# Designing a minibinder against an OB domain-containing protein

The target is an OB domain-containing protein from Convolvulaceae.

Target sequence: MDYNLAALKLLCSHLNTATETKTSHSQTAFSLCGILFQRAWIQGVLVSTPSTSDNDAGRFLLDDGTGVIQLVLSSEYLQNDSWKLGMYVMVVGGYSVRKDGTPFIKVHKIVDLSPVPDREAMWYLEVVEAFKLFYQPLLDYNSE

Starting binder sequence: GETIYELAKIEFQKAREEGDKELMEKVIKMYISFQLPVDENGEPYFDTDEEFEKAQKEYQEENLEEFKKEFGLN

Co-folded model of the target and the binder:
């Protein structure tokens, strides 16, 4: 079983506190209060466009109400130009940090959830349930 | 640090020690819900929510018994 393919269900506020570390095989990974991950699963509203200038091509911000994180979409996603401000989306991708320290998600998959409002309504509860069952150290740490 | 797989095994063992079979199965199902439908290269193969839900349901149905055996639910 290749559990490195699992993506953590997280909030943007969590991702903004992650730190870089190494696996036992010296691969780059990130740690969130002791939990190792390379990929994140997030949901939120797109709050920026691909670019108002050439320098911002392929970058969105995702806002889930707890914070924001940058998204980097592939040229294939950008060429279809179906992604607009205000859309509610599911994003799965690799977590990374730019040289200046800014975290971002290199998007592997993005799905429009705007037609499915129940997914937005339940997302926070889904993440909390995952924390209750698996991420307990994060919940205990934040409750101090 | 711990991976999500390692955490799932820890939480499963805690539930087993308490004799809580419902929680044991819930831990396995929640862990499976983190497994995205991917192709041979590890790439997600869904593009819409309908495709995602179908693929995730199929993945759970095809693999639940294997994960139960792997975690030791008997």
């Amino acid at each position: 079983m290749d559990y490195n393919l699992a993506a953590l269900k997280l909030l943007c506020s969590h991702l903004n506190t992650a730190t870089e570390t190494k696996t036992s095989h010296s691969q780059t990974a990130f740690s969130l209060c002791g939990i190792l991950f390379q990929r994140a699963w997030i949901q939120g509203v797109l709050v920026s466009t691909p670019s108002t200038s050439d320098n911002d091509a392929g970058r969105f911000l995702l806002d889930d109400g707890t914070g924001v994180i940058q998204l980097v979409l592939s040229s294939e996603y950008l060429q279809n130009d179906s992604w607009k401000l205000g859309m509610y989306v599911m994003v799965v991708g690799g977590y990374s940090v730019r040289k200046d320290g800014t975290p971002f998600i290199k998007v592997h998959k993005i799905v429009d959830l705007s037609p499915v409002p129940d997914r937005e309504a339940m997302w926070y509860l889904e993440v909390v349930e995952a924390f209750k069952l698996f991420y307990q150290p994060l919940l205990d740490y934040n409750s101090e | 640090g711990e991976t999500i797989y390692e955490l799932a095994k820890i939480e499963f063992q805690k539930a087993r020690e308490e004799g809580d079979k419902e929680l044991m199965e819930k831990v396995i199902k929640m862990y499976i819900s983190f497994q995205l439908p991917v192709d041979e290269n590890g790439e997600p193969y869904f593009d819409t929510d309908e495709e995602f839900e179908k693929a995730q349901k199929e993945y759970q149905e095809e693999n639940l018994e294997e994960f139960k055996k792997e975690f030791g639910l008997n």

All structures and binding effects here are computed predictions, not experimental findings.

## F34R/T48F

With F34R/T48F in place, the binder is predicted to bind far more loosely, so the starting design remains the parent. Binder Phe34, in helix 2, rests against target Lys9, Ala130, Phe134 and Tyr135, while loop residue Thr48 only grazes target Val111. The variant has no reliable pose. Putting arginine in a largely hydrophobic site beside a lysine is a plausible cause, but the two effects cannot be separated.

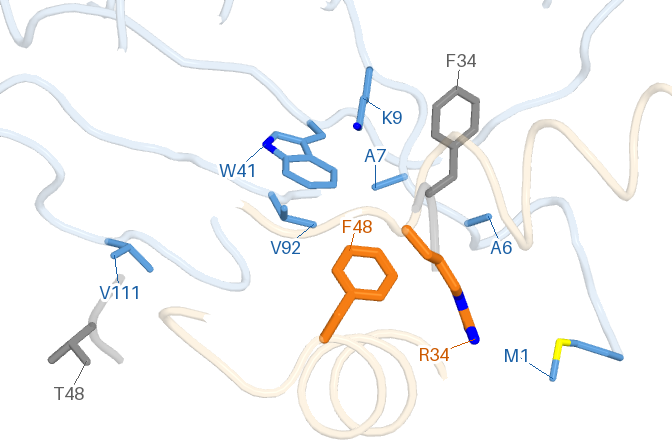
F34R/T48F near target Lys9, Trp41 and Val111, with old side chains gray, new ones orange and target residues blue. These views use one predicted model apiece and draw its polar contacts as dashes; the text follows the consensus of the predictions, so the two can differ.

## Q35F

Q35F helps predicted binding, and this variant becomes the parent. In the binder loop after helix 2, Gln35 only brushes target Asp2 and Ala6. Phenylalanine lies against target Tyr3, Leu5 and Ala6, probably burying nonpolar surface that glutamine leaves unused. Binder Ser33 and Glu70 also gain hydrogen bonds to target Lys9 and Tyr3, respectively.

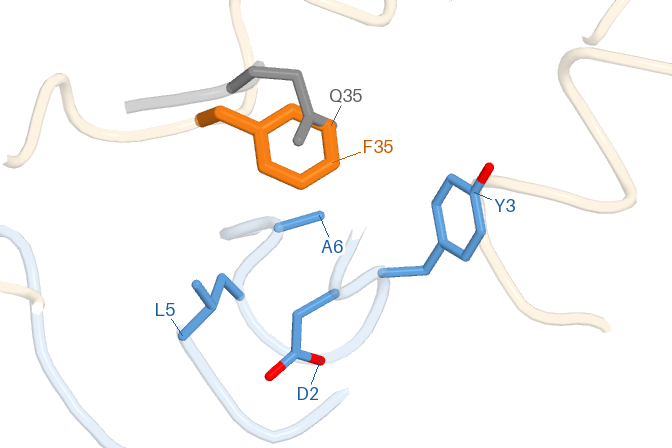
Q35F with target Asp2, Tyr3, Leu5 and Ala6.

## L7F/E66G

Introduced into the parent, L7F/E66G produces a loss in predicted binding and is dropped. In binder helix 1, Leu7 contacts target Ile35, Phe134 and Leu138; phenylalanine trades Ile35 for Tyr135. Binder position 66 has no stable target contact either way, but glycine may destabilize helix 3. Either replacement could be responsible.

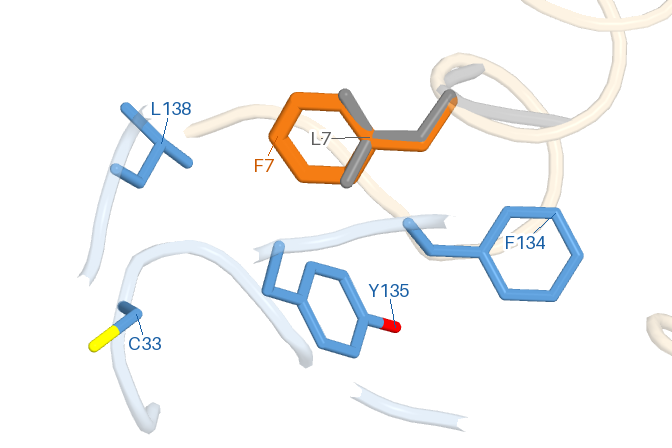
L7F, with the old binder laid onto the new pose, beside target Phe134, Tyr135 and Leu138.

## V27L

In this binder, V27L reduces predicted binding, and the parent stays. Val27 in binder helix 2 sits against target Phe134, whereas leucine only skims Leu133. Hydrogen bonds from binder Glu2 to target Leu36 and binder Ser33 to target Lys9 also disappear, suggesting that in these surroundings the longer side chain shifts the fit.

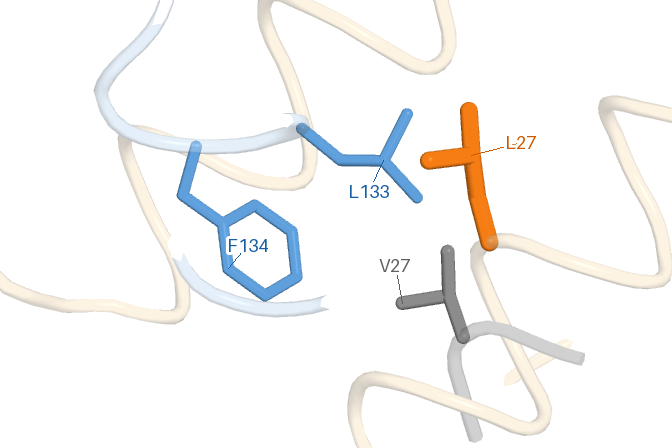
V27L with target Leu133 and Phe134.

## S33A/F35Y/F52D

Once it carries S33A/F35Y/F52D, the binder is expected to bind far more loosely, and the variant is discarded. In the parent, Ser33 hydrogen-bonds to target Lys9, Phe35 covers target Tyr3, Leu5 and Ala6, and Phe52 in helix 3 meets target Trp41 and Met90. The variant cannot be placed with confidence. A lost hydrogen bond, an added hydroxyl and a charge facing nonpolar residues could each contribute.

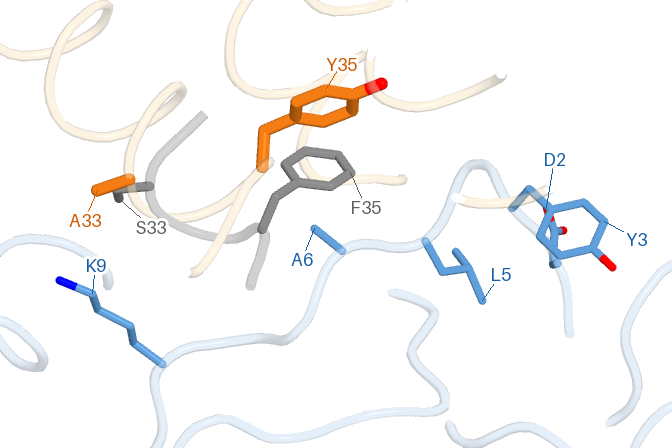
F35Y and S33A with target Tyr3, Leu5, Ala6 and Lys9.

## G1I

G1I hurts computed binding and is not kept. The binder's N-terminal glycine scarcely reaches target Gly34 and Leu36; isoleucine contacts both, plus target Thr21 and Ser31. However, binder Glu2, Ile4 and Tyr5 lose target Leu138, Tyr135 and Tyr3, respectively. Bulk at the terminus may displace the residues that follow.

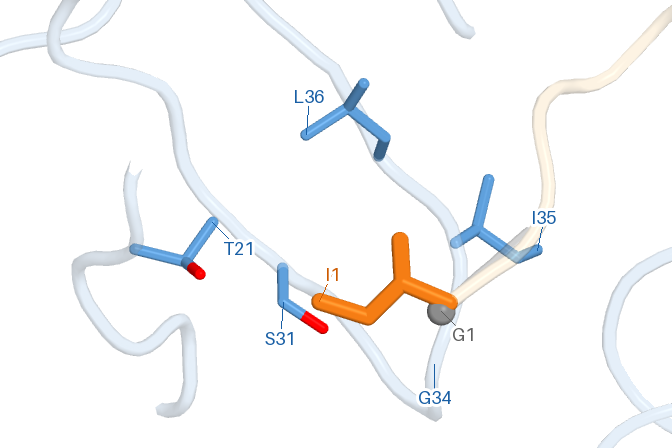
G1I with target Thr21, Ser31, Gly34 and Leu36.

## E2G/E53Y/E66D

Applied to the parent, E2G/E53Y/E66D produces a large predicted loss in binding and is set aside. Binder Gly2 retains the backbone hydrogen bonds to target Gly34 and Leu36 but loses glutamate's contact with Leu138. In helix 3, Tyr53 exchanges a salt bridge to target Arg119 for a hydrogen bond and packing, while position 66 still makes no lasting contact. Greater flexibility and the missing charge pair may both matter.

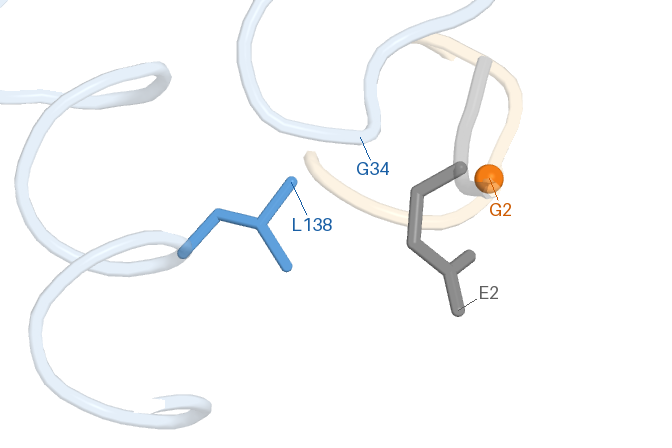
E2G with target Gly34 and Leu138.

## F52M

F52M reduces this binder's modelled binding, so Phe52 stays. Its ring spans target Trp41 and Met90, whereas methionine reaches only Met90. A broad, rigid aromatic side chain seems to suit this patch better than a flexible one.

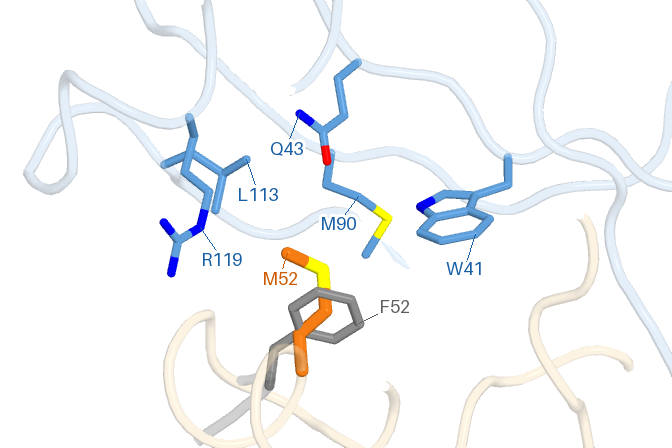
F52M with target Trp41, Met90 and Arg119.

## I4N

With I4N, the binder is predicted to hold the target far more loosely, and the parent is retained. Ile4 in binder helix 1 nestles among target Leu8, Phe134 and Tyr135. No dependable pose emerges for asparagine. It is similar in size, so the likely problem is burying a polar amide among hydrophobic groups.

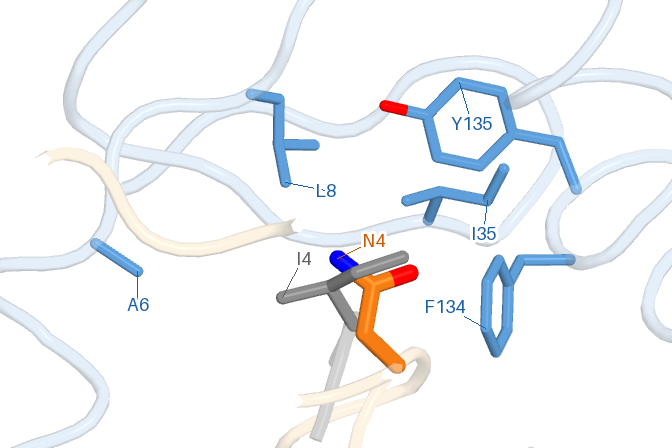
I4N with target Leu8, Phe134 and Tyr135.

## G1N

When evaluated, G1N hurts predicted binding and is dropped. Where binder Gly1 hardly touches the target, asparagine hydrogen-bonds to target Ser31 and contacts Gly34 and Leu36. Meanwhile, binder Ile4 loses target Tyr135 and binder Leu7 loses target Phe134. The new bond apparently fails to offset the disturbed packing of helix 1.

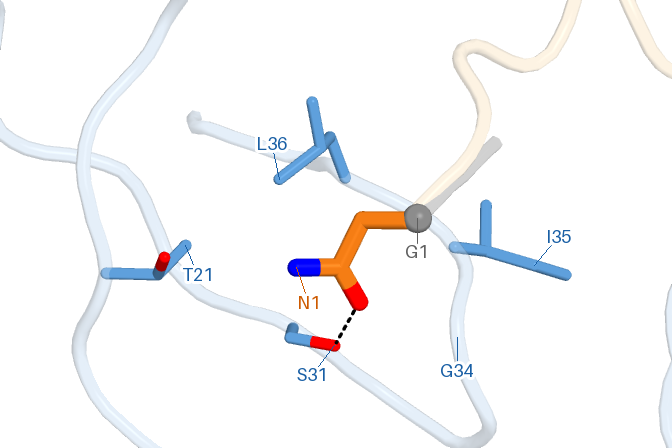
G1N with target Ser31, Gly34 and Leu36.

## E2I/V27L/D49F

Introduced into the parent, E2I/V27L/D49F produces a gain in predicted binding, and all three replacements carry forward. Binder Ile2 keeps the backbone bonds to target Gly34 and Leu36 and the contact with Leu138. Binder Leu27 reaches target Leu133 as well as Phe134. In helix 3, Phe49 gives up aspartate's salt bridge to target Arg119 but still lies against Leu113, Val116 and Arg119.

More nonpolar burial may explain the gain, though no single replacement can take the credit. V27L alone is unfavorable, so its effect either depends on context or is outweighed here.

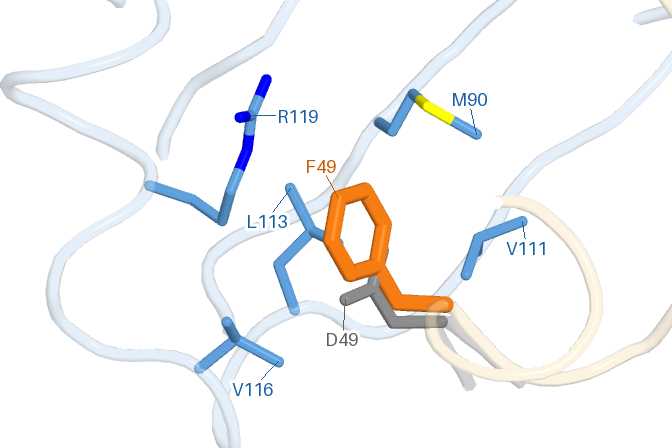
D49F with target Leu113, Val116 and Arg119.

## V38E

In this binder, V38E reduces expected binding and is not retained. Binder loop residue Val38 makes no consistent target contact, and glutamate only brushes target Leu5 and Arg39. Binder Leu36 loses target His108, but the contacts do not clearly explain the result.

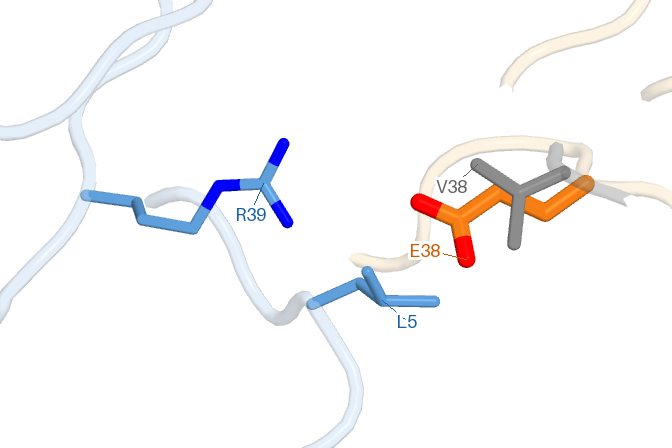
V38E with target Leu5 and Arg39.

## M30F/F49Y

Once it carries M30F/F49Y, the binder is predicted to bind more tightly, and this becomes the parent. In helix 2, Phe30 keeps methionine's contacts with target Glu129, Ala130, Leu133 and Phe134, though not Lys9. Binder Tyr49 preserves the ring's packing and adds a hydrogen bond to target Arg119. Binder Glu11 regains target Phe134, and binder Lys26 regains a salt bridge to target Glu129. Either replacement, or both, may supply the benefit.

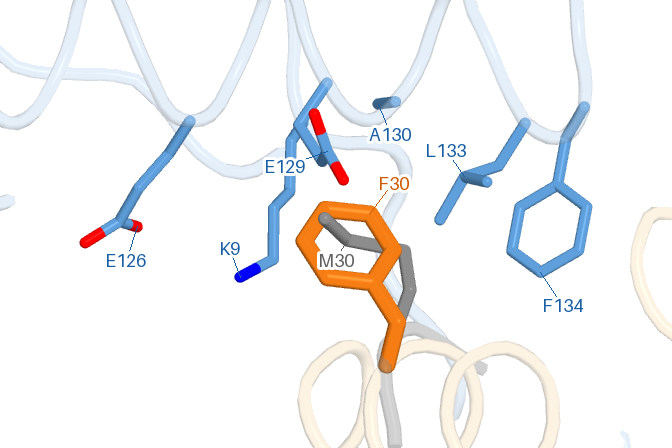
M30F with target Glu129, Ala130, Leu133 and Phe134.

## I4R/L27E

I4R/L27E greatly hurts computed binding and is discarded. Binder Ile4 contacts target Leu8, Phe134 and Tyr135, and binder Leu27 contacts target Leu133 and Phe134. The variant yields no trustworthy pose. Both replacements bring charge to the same hydrophobic patch, where shedding water is probably costly.

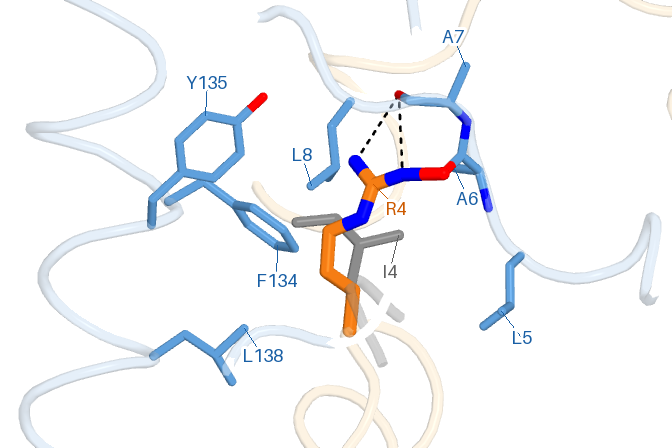
I4R with target Leu8, Phe134 and Tyr135.

## F30V

Placed in the parent, F30V produces a large loss in predicted binding, so Phe30 stays. Valine still touches target Glu129, Ala130, Leu133 and Phe134, but binder Ala8 and Glu11 lose target Phe134, and binder Ile2 loses target Leu138. A small, β-branched residue probably fills the space less well and is less suited to a helix. Touching the same neighbors need not mean fitting equally well.

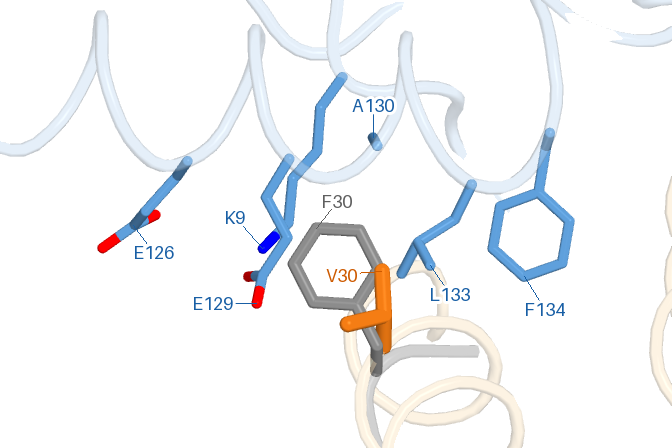
F30V with target Glu129, Ala130, Leu133 and Phe134.

## G1S/Y5F

In this binder, G1S/Y5F does not appreciably alter predicted binding, and the parent stands. Binder Ser1 rests on target Leu36, which glycine only grazes. In helix 1, Phe5 keeps the packing against target Tyr3 but loses tyrosine's hydrogen bond. Both effects may be small, or they may cancel.

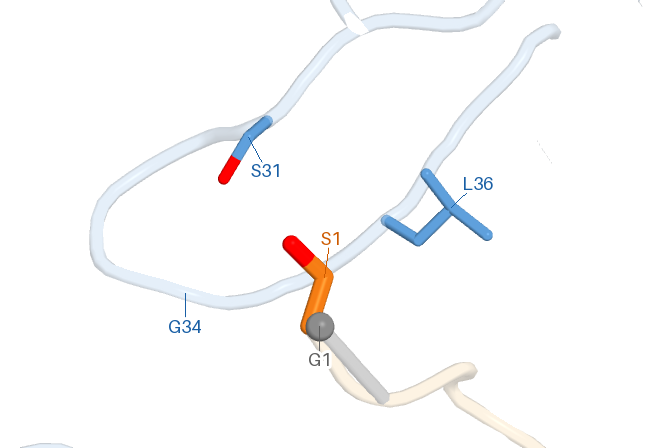
G1S with target Ser31, Gly34 and Leu36.

## G1M/I2L/I4V

With G1M/I2L/I4V, the binder is expected to bind more loosely, and the variant is dropped. Binder Met1 extends across target Thr21, Ser31, Gly34 and Leu36. Binder Leu2 keeps its backbone bonds but loses target Leu138, and Val4 keeps target Leu8 but loses Phe134 and Tyr135. The lost packing may outweigh the added terminal contacts.

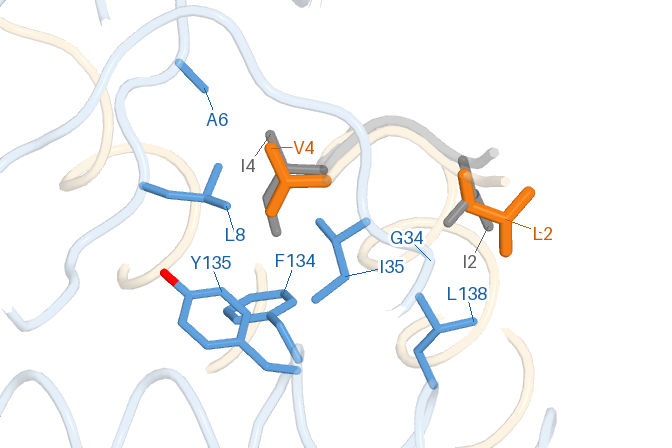
I2L and I4V with target Leu8, Phe134, Tyr135 and Leu138.

## G1V

G1V hurts modelled binding, so glycine stays. Valine sits more closely against target Gly34 and Leu36, while binder Glu11 loses target Phe134. As with isoleucine and asparagine, extra terminal contact seems to come at the expense of helix 1.

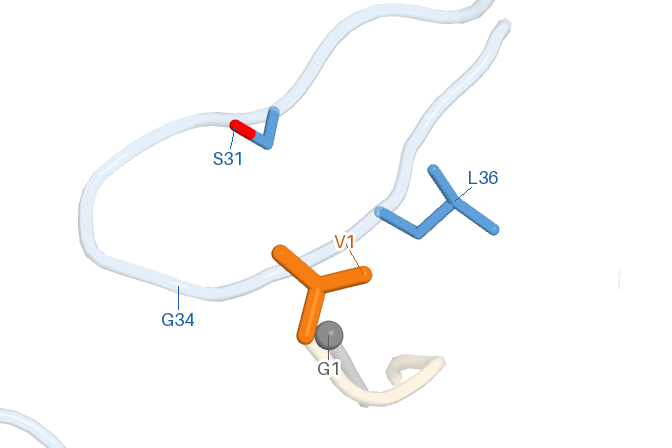
G1V with target Ser31, Gly34 and Leu36.

## Y5A/F30I/L36N

Introduced into the parent, Y5A/F30I/L36N produces a large predicted loss in binding and is not kept. Binder Ala5 loses the hydrogen bond and packing with target Tyr3, while Ile30 keeps phenylalanine's target neighbors with less bulk. Binder loop residue Leu36 contacts target Trp41, Val92, His108 and Lys109; asparagine retains only Val92. All three remove nonpolar surface and may share responsibility.

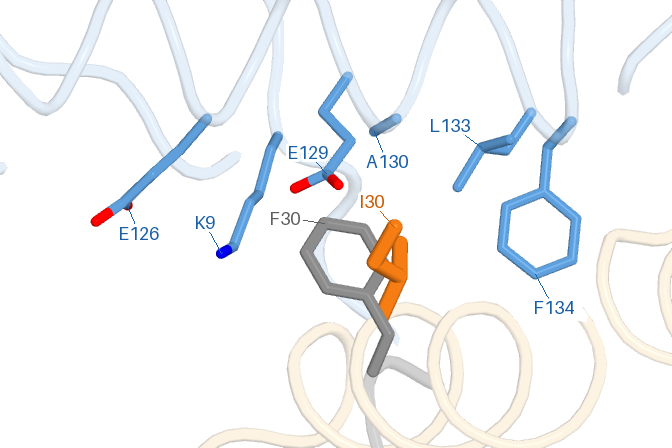
F30I with target Glu129, Ala130, Leu133 and Phe134.

## What this target wants from a binder

The best design carries E2I/V27L/M30F/Q35F/D49Y. It is predicted to bind far better than the starting design, with a confidently modelled interface.

Final sequence: GITIYELAKIEFQKAREEGDKELMEKLIKFYISFFLPVDENGEPYFDTYEEFEKAQKEYQEENLEEFKKEFGLN

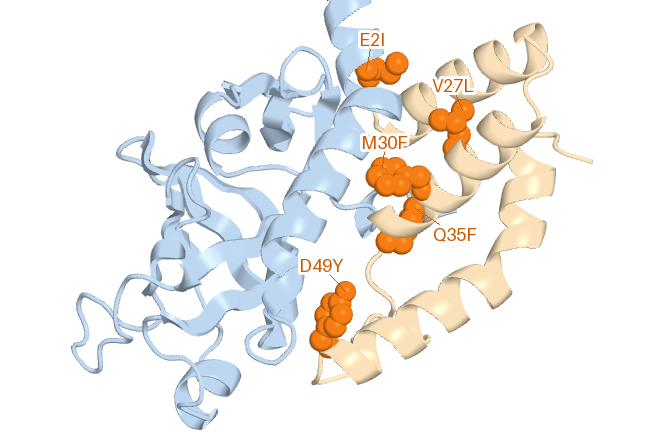
The final complex, with the target pale blue, the binder pale orange and side chains that differ from the start as orange spheres.

The predictions favor hydrophobic cover around target Phe134, supplied by binder Ile4, Leu7, Leu27, Phe30 and Phe34. Single replacements most clearly support isoleucine at position 4 and a large side chain, such as phenylalanine, at 30. They also favor aromatic rings at binder position 35, against target Leu5 and Ala6, and at 52, against target Trp41 and Met90. Binder Leu36 adds nonpolar contact with target Trp41 and Val92.

The favored design pairs this packing with polar contacts. Binder Ile2 makes backbone hydrogen bonds to target Gly34 and Leu36, and binder Tyr49 both lies against and hydrogen-bonds to target Arg119. Binder Lys26 and Asp47 form salt bridges with target Glu129 and Lys109, although no variant tests them directly.

The predictions disfavor charged or strongly polar side chains in the hydrophobic sites, smaller residues at binder positions 30 and 52, and bulk at position 1, where glycine or perhaps serine suffices. They favor added contacts that leave the central hydrophobic packing largely intact.